Nanobody substitutions against a halobacterial DUF7344 protein

The surface covered by the nanobody was a helical patch of leucine, valine and glutamate side chains, together with neighboring loops rich in charged and polar residues. It belonged to the target, a DUF7344 domain-containing protein from Halobacteria. All structures and binding changes were computed, and none was confirmed by measurement.

Target sequence: MTASQLPKRDRRYDLLAAPRRRHLLSLLCEHDRLNLEVLTVELTAREIGVVDGSVPADARRRVRIALVHNHLPRLADHDLVAYDLQTGTIVPAEGFDALEPTVERLCDRSSTASEPAASD

Starting nanobody: QVKLEESGGGSVQTGGSLRLTCAASGRTLSIAAMGWFRQAPGKEREFVSGINYSGSYIGYADSVKGRFTISRDNAKNTVDLQMNSLKPEDTAIYYCAAQSEPGDDFSESKFEYWGQGTQVTVSS

The predicted pose of the binder on its target:
């Protein structure tokens, strides 16, 4: 990442504007390591409102495609996550521990409540 | 880390049923598959059943097919094994196990986390 005329905070806010990316980061705070298949199921279930039962395969596929081709690359580009598609492993990257207060609040919300306070 | 705790073991007569539950705690979203293994006295531990996180891939040992049913509840972080039509040959310590890698390979060497086991005894 290179410095630009725009403040780093403004670019980070664009990254964190997506509810799916925020939820991914809060799960990573809570669990320190995620499996891609597991993350896909959890994110899909949340987005379609399923608490118990199967998550439809086509919905899972769409979320997995978005994770692999959009969200994980963008988070990795900002040094927030590292991931390995062969093993399906997702872990915090070096920039994760030195995160802005906004991301730290995501970690706090994940540890204290099942329902995020700031559903955008 | 991940901690696995089994429950539901006990004694039944031939033809009876038991339901085993395994509760996972800790970093459970790193776990791609869970399963059950068993070990009878003097024998090597053997695979019984496995299930991936979505439930789309399930495996059973041939000796239990049609009698045992595995299921999981991701909201509770549990995996259950419903064991019907039990036989004396099913007598063993049953272990819950979990693995981090994608779960279409239920080989014992792929399972990183193990419970302490629960005894199942089937009398004639």
């Amino acid at each position: 990442m290179t410095a630009s005329q725009l403040p780093k905070r403004d670019r980070r806010y664009d990254l964190l504007a997506a509810p799916r990316r925020r939820h991914l980061l809060s799960l990573l705070c809570e669990h320190d390591r995620l499996n891609l298949e597991v993350l896909t199921v959890e994110l899909t279930a949340r987005e379609i409102g399923v608490v118990d039962g199967s998550v439809p395969a086509d919905a899972r596929r769409r979320v997995r495609i978005a994770l692999v081709h959009n969200h994980l690359p963008r988070l990795a580009d900002h040094d927030l996550v590292a991931y390995d598609l062969q093993t399906g492993t997702i872990v915090p990257a070096e920039g994760f521990d030195a995160l802005e207060p906004t991301v730290e609040r995501l970690c706090d919300r994940s540890s204290t409540a099942s329902e995020p306070a700031a559903s955008d | 880390q991940v901690k696995l705790e089994e429950s539901g073991g006990g004694s039944v007569q031939t033809g009876g049923s038991l339901r085993l539950t395994c509760a996972a705690s800790g970093r459970t979203l790193s776990i791609a598959a869970m399963g059950w293994f068993r070990q009878a006295p003097g024998k090597e531990r053997e695979f019984v059943s496995g299930i991936n996180y979505s439930g789309s891939y399930i495996g059973y040992a041939d000796s239990v097919k049609g009698r045992f049913t595995i299921s999981r509840d991701n909201a509770k972080n549990t995996v259950d094994l419903q064991m019907n039509s039990l036989k004396p040959e099913d007598t063993a310590i049953y272990y819950c196990a979990a693995q981090s890698e994608p779960g279409d390979d239920f080989s014992e060497s792929k399972f990183e986390y193990w419970g302490q086991g629960t005894q199942v005894t089937v009398s004639s």

Numbering ran sequentially along each chain, without an antibody scheme. In the starting model, the binder's CDR1 lay against the target from L27 to E42, CDR2 met the helix bearing E37, V38 and V41, and CDR3 reached N35 and T87. Each candidate was built on the best design so far and compared with it.

1. S100G removed the side chain of a CDR3 serine that made a backbone hydrogen bond with target N35. With this substitution, binding was predicted to be poorer. No reliable pose emerged, possibly because glycine left the loop too flexible. Serine was retained.

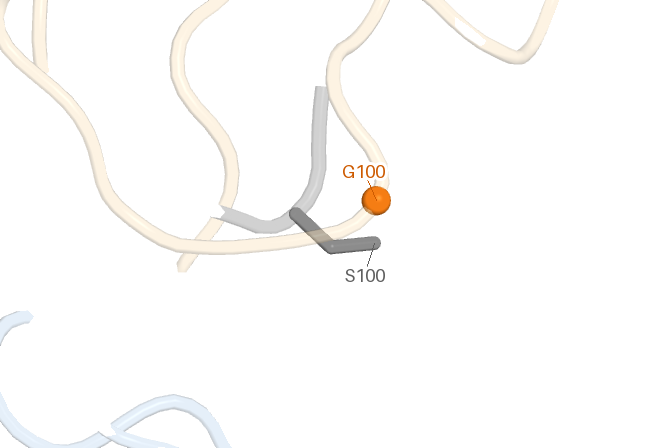
S100G laid onto the earlier pose, with no target residue near enough to draw; close-ups show the old side chain in gray, the new in orange and target residues in blue. Here and below, any dashes link polar atoms that lie close in one sampled model; the text goes by what most predictions agree on, which may be fewer bonds.

2. G55E added an acidic side chain at a CDR2 position with no consistent target contact. The computed call was that binding went up. E55 made no consistent contact either. Elsewhere, binder E112 gained a salt bridge with target R33, while binder N52 lost its hydrogen bond to target E37 and binder Y53 its packing against target E42. Any benefit was presumably indirect. G55E was carried forward.

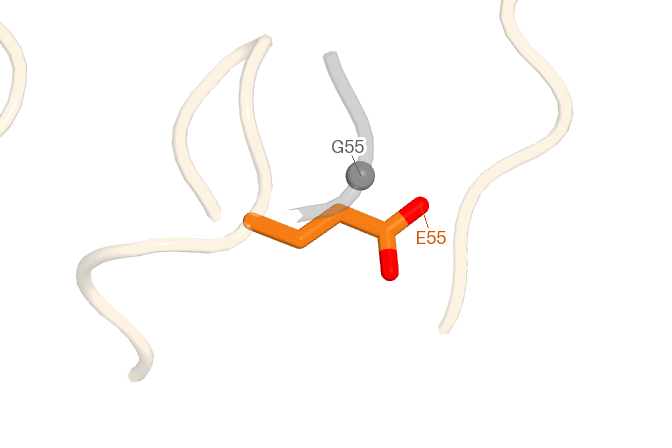
G55E, with no target residue near enough to draw.

3. Y53I put a branched aliphatic residue in place of the CDR2 tyrosine that rested on target V38 and V41. Afterward, the binder was expected to bind far more loosely. It could not be placed with confidence, suggesting that hydrophobicity alone did not replace the tyrosine ring.

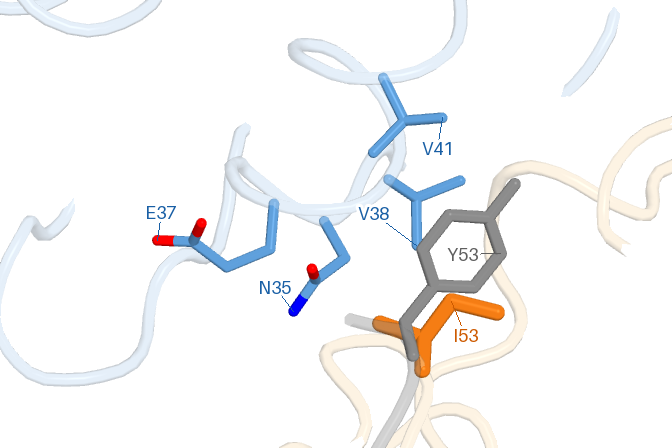
Y53I with target N35, E37, V38 and V41.

4. Y53D exchanged the same tyrosine, over target V38 and V41, for a short acid. As modeled, it appeared to impair binding severely, and the pose was uncertain. Aspartate probably covered the valines poorly and brought a charge that was costly to bury.

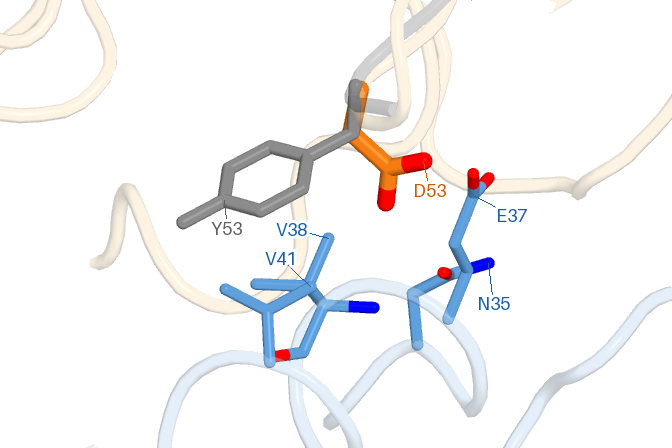
Y53D laid onto the earlier pose, with target N35, E37, V38 and V41.

5. L29W enlarged the CDR1 leucine that sat among target L27, H31, L34 and V38 and paired backbones with N35. The target was predicted to be bound about as well as by the best design so far. W29 kept those contacts, reached target E42 and hydrogen-bonded to H31, and binder N52 regained its bond to target E37. However, binder R27 stopped packing against target H31 and binder E112 lost its salt bridge. Gains and losses may have canceled, and leucine stayed.

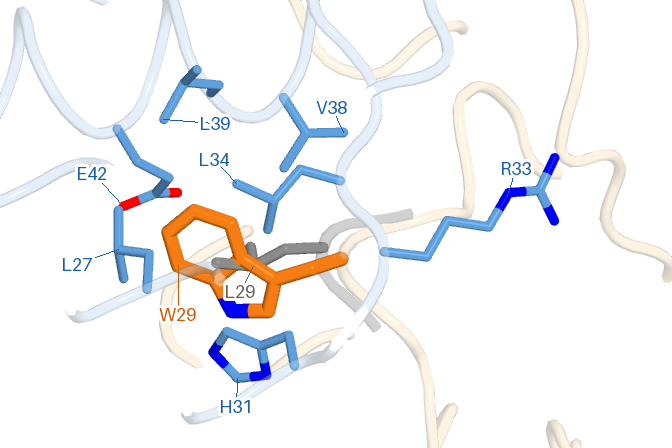
L29W with target residues including L27, H31, L34, V38 and E42.

6. R27H replaced the CDR1 arginine that lay against target H31 and D32 and formed a salt bridge with the latter. With histidine there, predicted binding was comparable. H27 kept the packing and traded the salt bridge for a hydrogen bond to the target H31 backbone, suggesting that the charge pair was dispensable. The substitution was not kept.

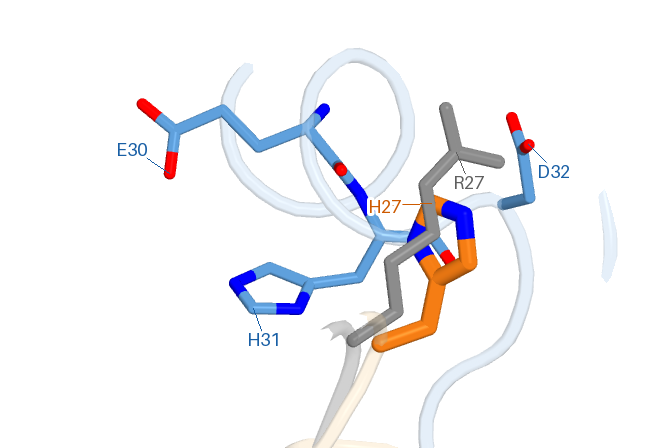
R27H with target E30, H31 and D32.

7. S100W put an indole in place of the serine, which by now hydrogen-bonded to target R33 as well as N35. The prediction was that binding went down. W100 leaned against R33 and kept the backbone bond with N35, and binder Y53 regained packing against target E42. The hydrogen bond to R33 was gone, however, and the added packing apparently did not compensate.

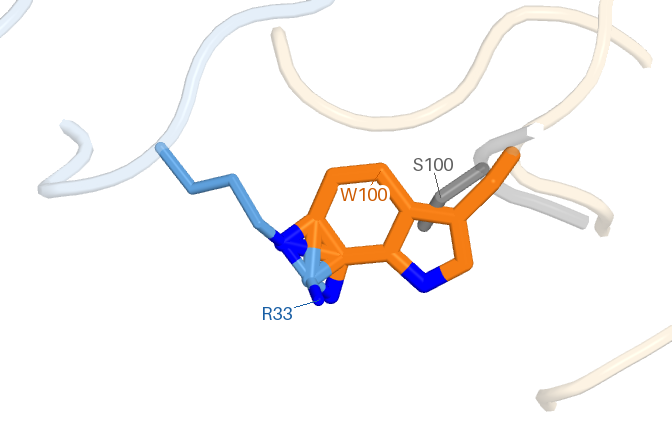
S100W with target R33.

8. T28G stripped the side chain from a CDR1 threonine that only grazed target H31. After the substitution, modeled binding was much looser, with no dependable pose. So slight a contact did not explain the loss. Glycine may have disordered the backbone that presented binder L29.

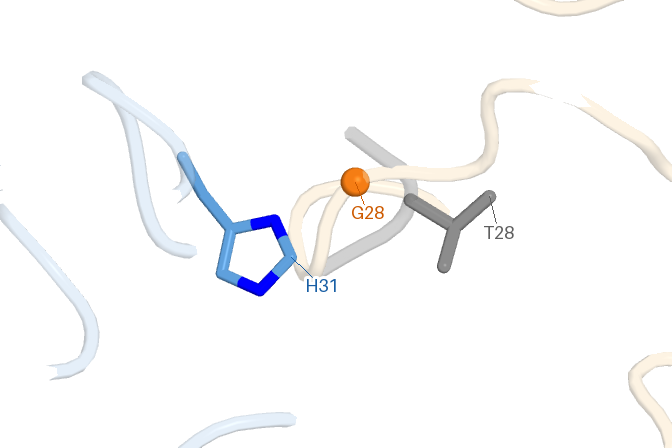
T28G with target H31.

9. S54R placed a long cation at the CDR2 serine that touched and hydrogen-bonded to target E37. In the model, it appeared to impair binding greatly. No trustworthy pose resulted, despite the prospect of pairing with E37. Crowding was one possible cause; another was repulsion from target R60, which the serine had touched in the starting model.

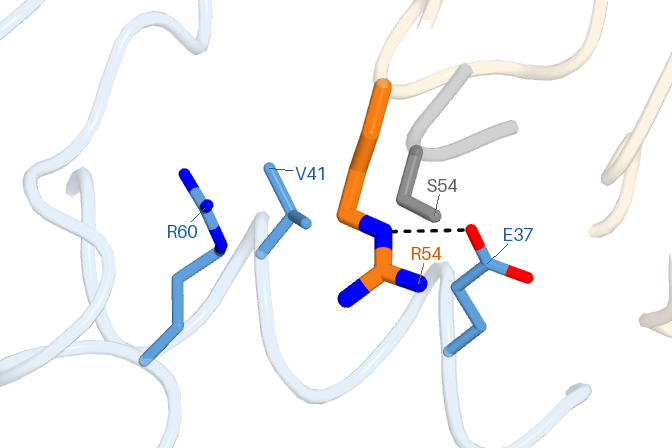
S54R with target E37, V41 and R60.

10. R27S shortened the binder residue that contacted target H31 and paired with D32. Following this, the target was expected to be bound about as well as by the best design so far. S27 merely brushed target H31, D32 and R33. Binder Y53 gained packing against target E42, while binder L29 lost touch with target L27. Arginine again seemed to contribute little overall, though it remained in the design.

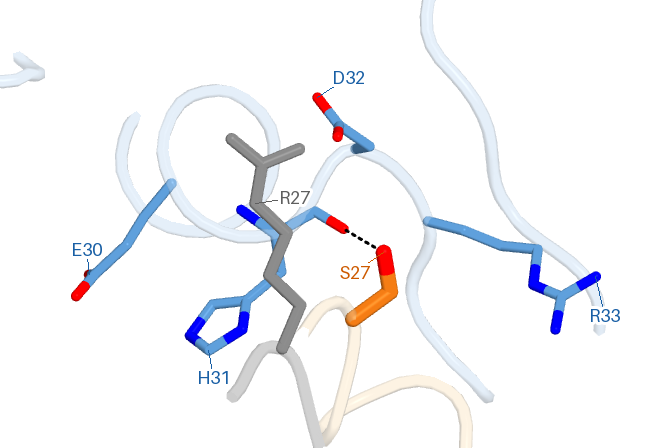
R27S with target E30, H31, D32 and R33.

11. Y53W set a larger aromatic ring where tyrosine covered target V38 and V41. With tryptophan, binding was predicted to be far poorer, and the binder found no convincing placement. The site seemed to depend on tyrosine's particular shape or its hydroxyl, beyond aromatic character.

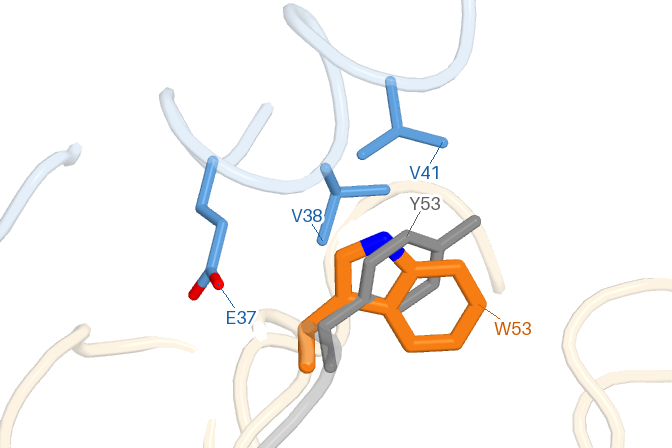
Y53W laid onto the earlier pose, with target E37, V38 and V41.

12. S54K swapped the serine bonded to target E37 for lysine. The computed call was that binding fell steeply. The pose was again unresolved, and the resemblance to arginine suggested that long, positive side chains did not suit this position.

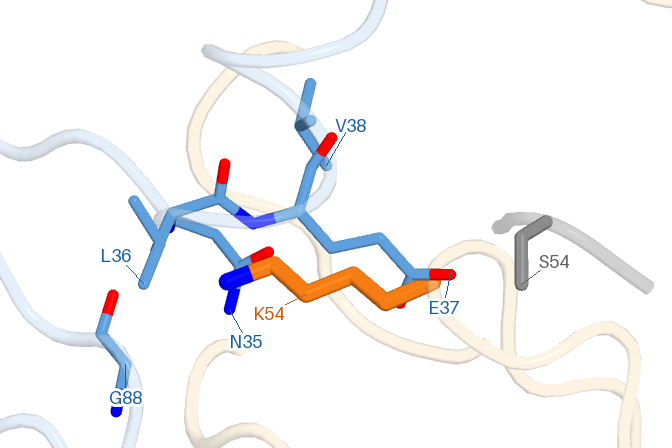
S54K laid onto the earlier pose, with target N35, L36, E37, V38 and G88.

13. S100T added a methyl group to the serine that bonded with target R33 and N35. Afterward, the binder was expected to bind much as before. T100 preserved both hydrogen bonds and added packing against R33. The retained hydroxyl probably explained the tolerance, and serine stayed.

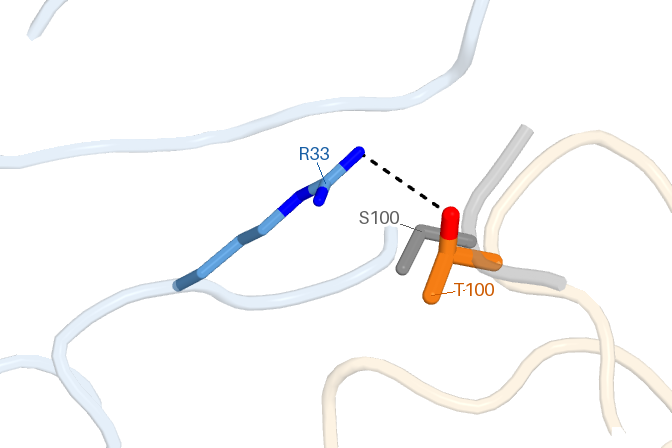
S100T with target R33.

14. S100Q offered a longer polar side chain at the same contact with target R33 and N35. As modeled, it appeared to leave binding essentially unaffected. Q100 lay against R33 and hydrogen-bonded to it, although the N35 bond and the salt bridge from binder E112 disappeared. Threonine and glutamine both kept a bond to R33 that tryptophan lacked, which suggested that this polar contact mattered. Glutamine was not adopted.

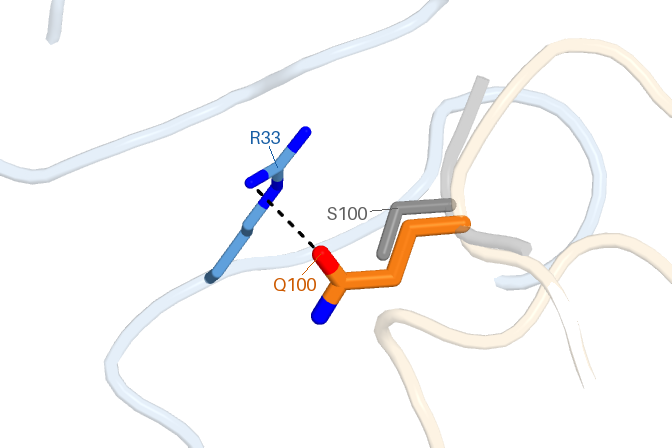
S100Q with target R33.

15. Y53E replaced the tyrosine on target V38 and V41 with glutamate. The target was predicted to be bound worse than by the best design so far. The binder shifted, leaving E53 against target E37 and bringing framework N74 and K76 onto target V41 and D52, respectively. Binder S54, S100 and E112 lost their respective bonds to target E37, N35 and R33. Tyrosine had probably helped to set the whole orientation.

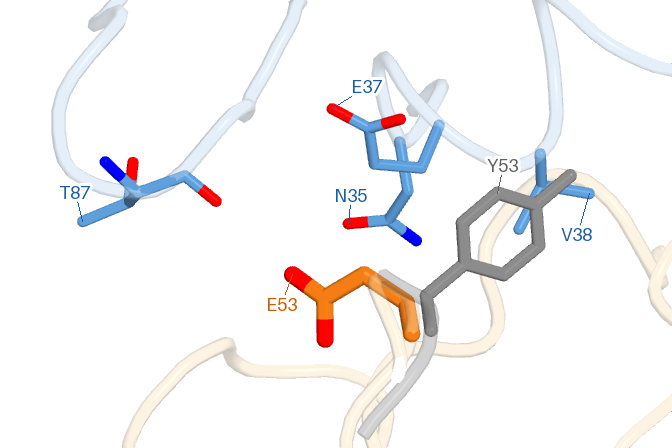
Y53E, with the old binder laid onto the new pose, beside target N35, E37, V38 and T87.

16. S54D introduced a short acid at the serine that hydrogen-bonded to target E37. With this substitution, binding was predicted to be better. D54 lost that bond and sat near the like charge of E37, so the contacts did not explain the result. An influence of target R60 would fit the contrast with arginine and lysine, but no such salt bridge appeared. S54D was carried forward with G55E.

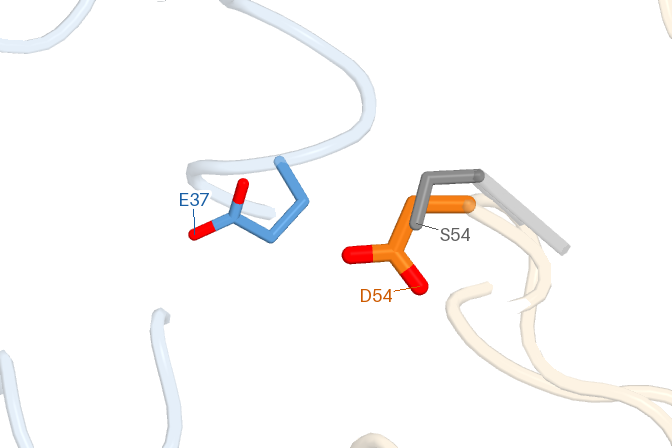
S54D with target E37.

17. P102N replaced a CDR3 proline in only glancing contact with target N35 and T87. The call from the model was that binding went up. N102 formed a backbone-to-backbone hydrogen bond with T87, plausibly because removing proline freed the backbone and supplied an amide hydrogen. Binder R27, L29 and S100 gained packing against target E30, E42 and R33, respectively. Binder D54 no longer sat close to target E37, and framework A75 left target D52. P102N was kept.

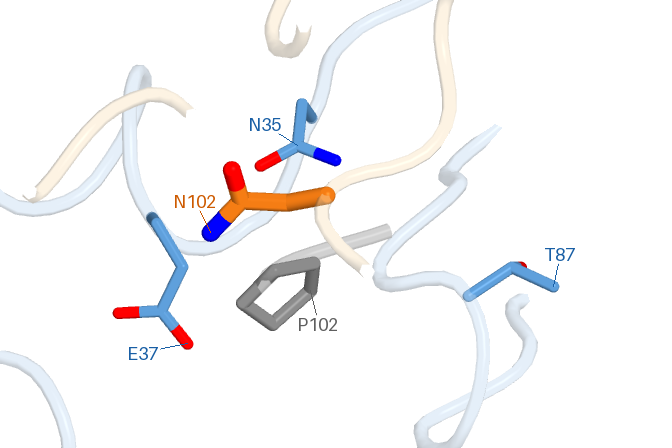
P102N with target N35, E37 and T87.

The best design overall was G55E+S54D+P102N. It was predicted to bind far better than the starting nanobody, with moderate confidence in the modeled interface.

Final nanobody: QVKLEESGGGSVQTGGSLRLTCAASGRTLSIAAMGWFRQAPGKEREFVSGINYDESYIGYADSVKGRFTISRDNAKNTVDLQMNSLKPEDTAIYYCAAQSENGDDFSESKFEYWGQGTQVTVSS

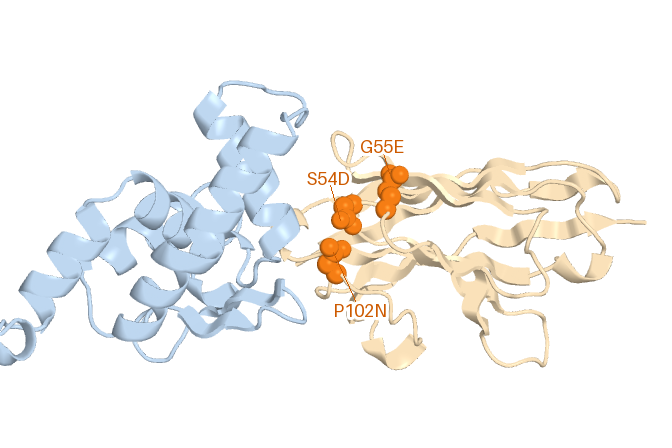
The final complex, with the target in pale blue, the binder in pale orange and the side chains that differ from the start as orange spheres.

The predictions favored a binder with hydrophobic contacts from both CDR1 and CDR2. Binder position 29 accepted leucine or tryptophan among target L27, H31, L34 and V38, with its backbone bonded to N35. Position 53, over target V38 and V41, favored tyrosine over isoleucine, tryptophan and either acid.

Around these, the predictions favored a polar side chain at binder position 100 that could hydrogen-bond to target R33, and asparagine over proline at 102, where the backbone met target T87. Aspartate at 54 and glutamate at 55 were preferred for reasons their contacts left unclear, while 27 tolerated arginine, histidine or serine. Besides the tested replacements of Y53, the models disfavored glycine at 28 or 100, tryptophan at 100, and long cations at 54, even with a target glutamate close by.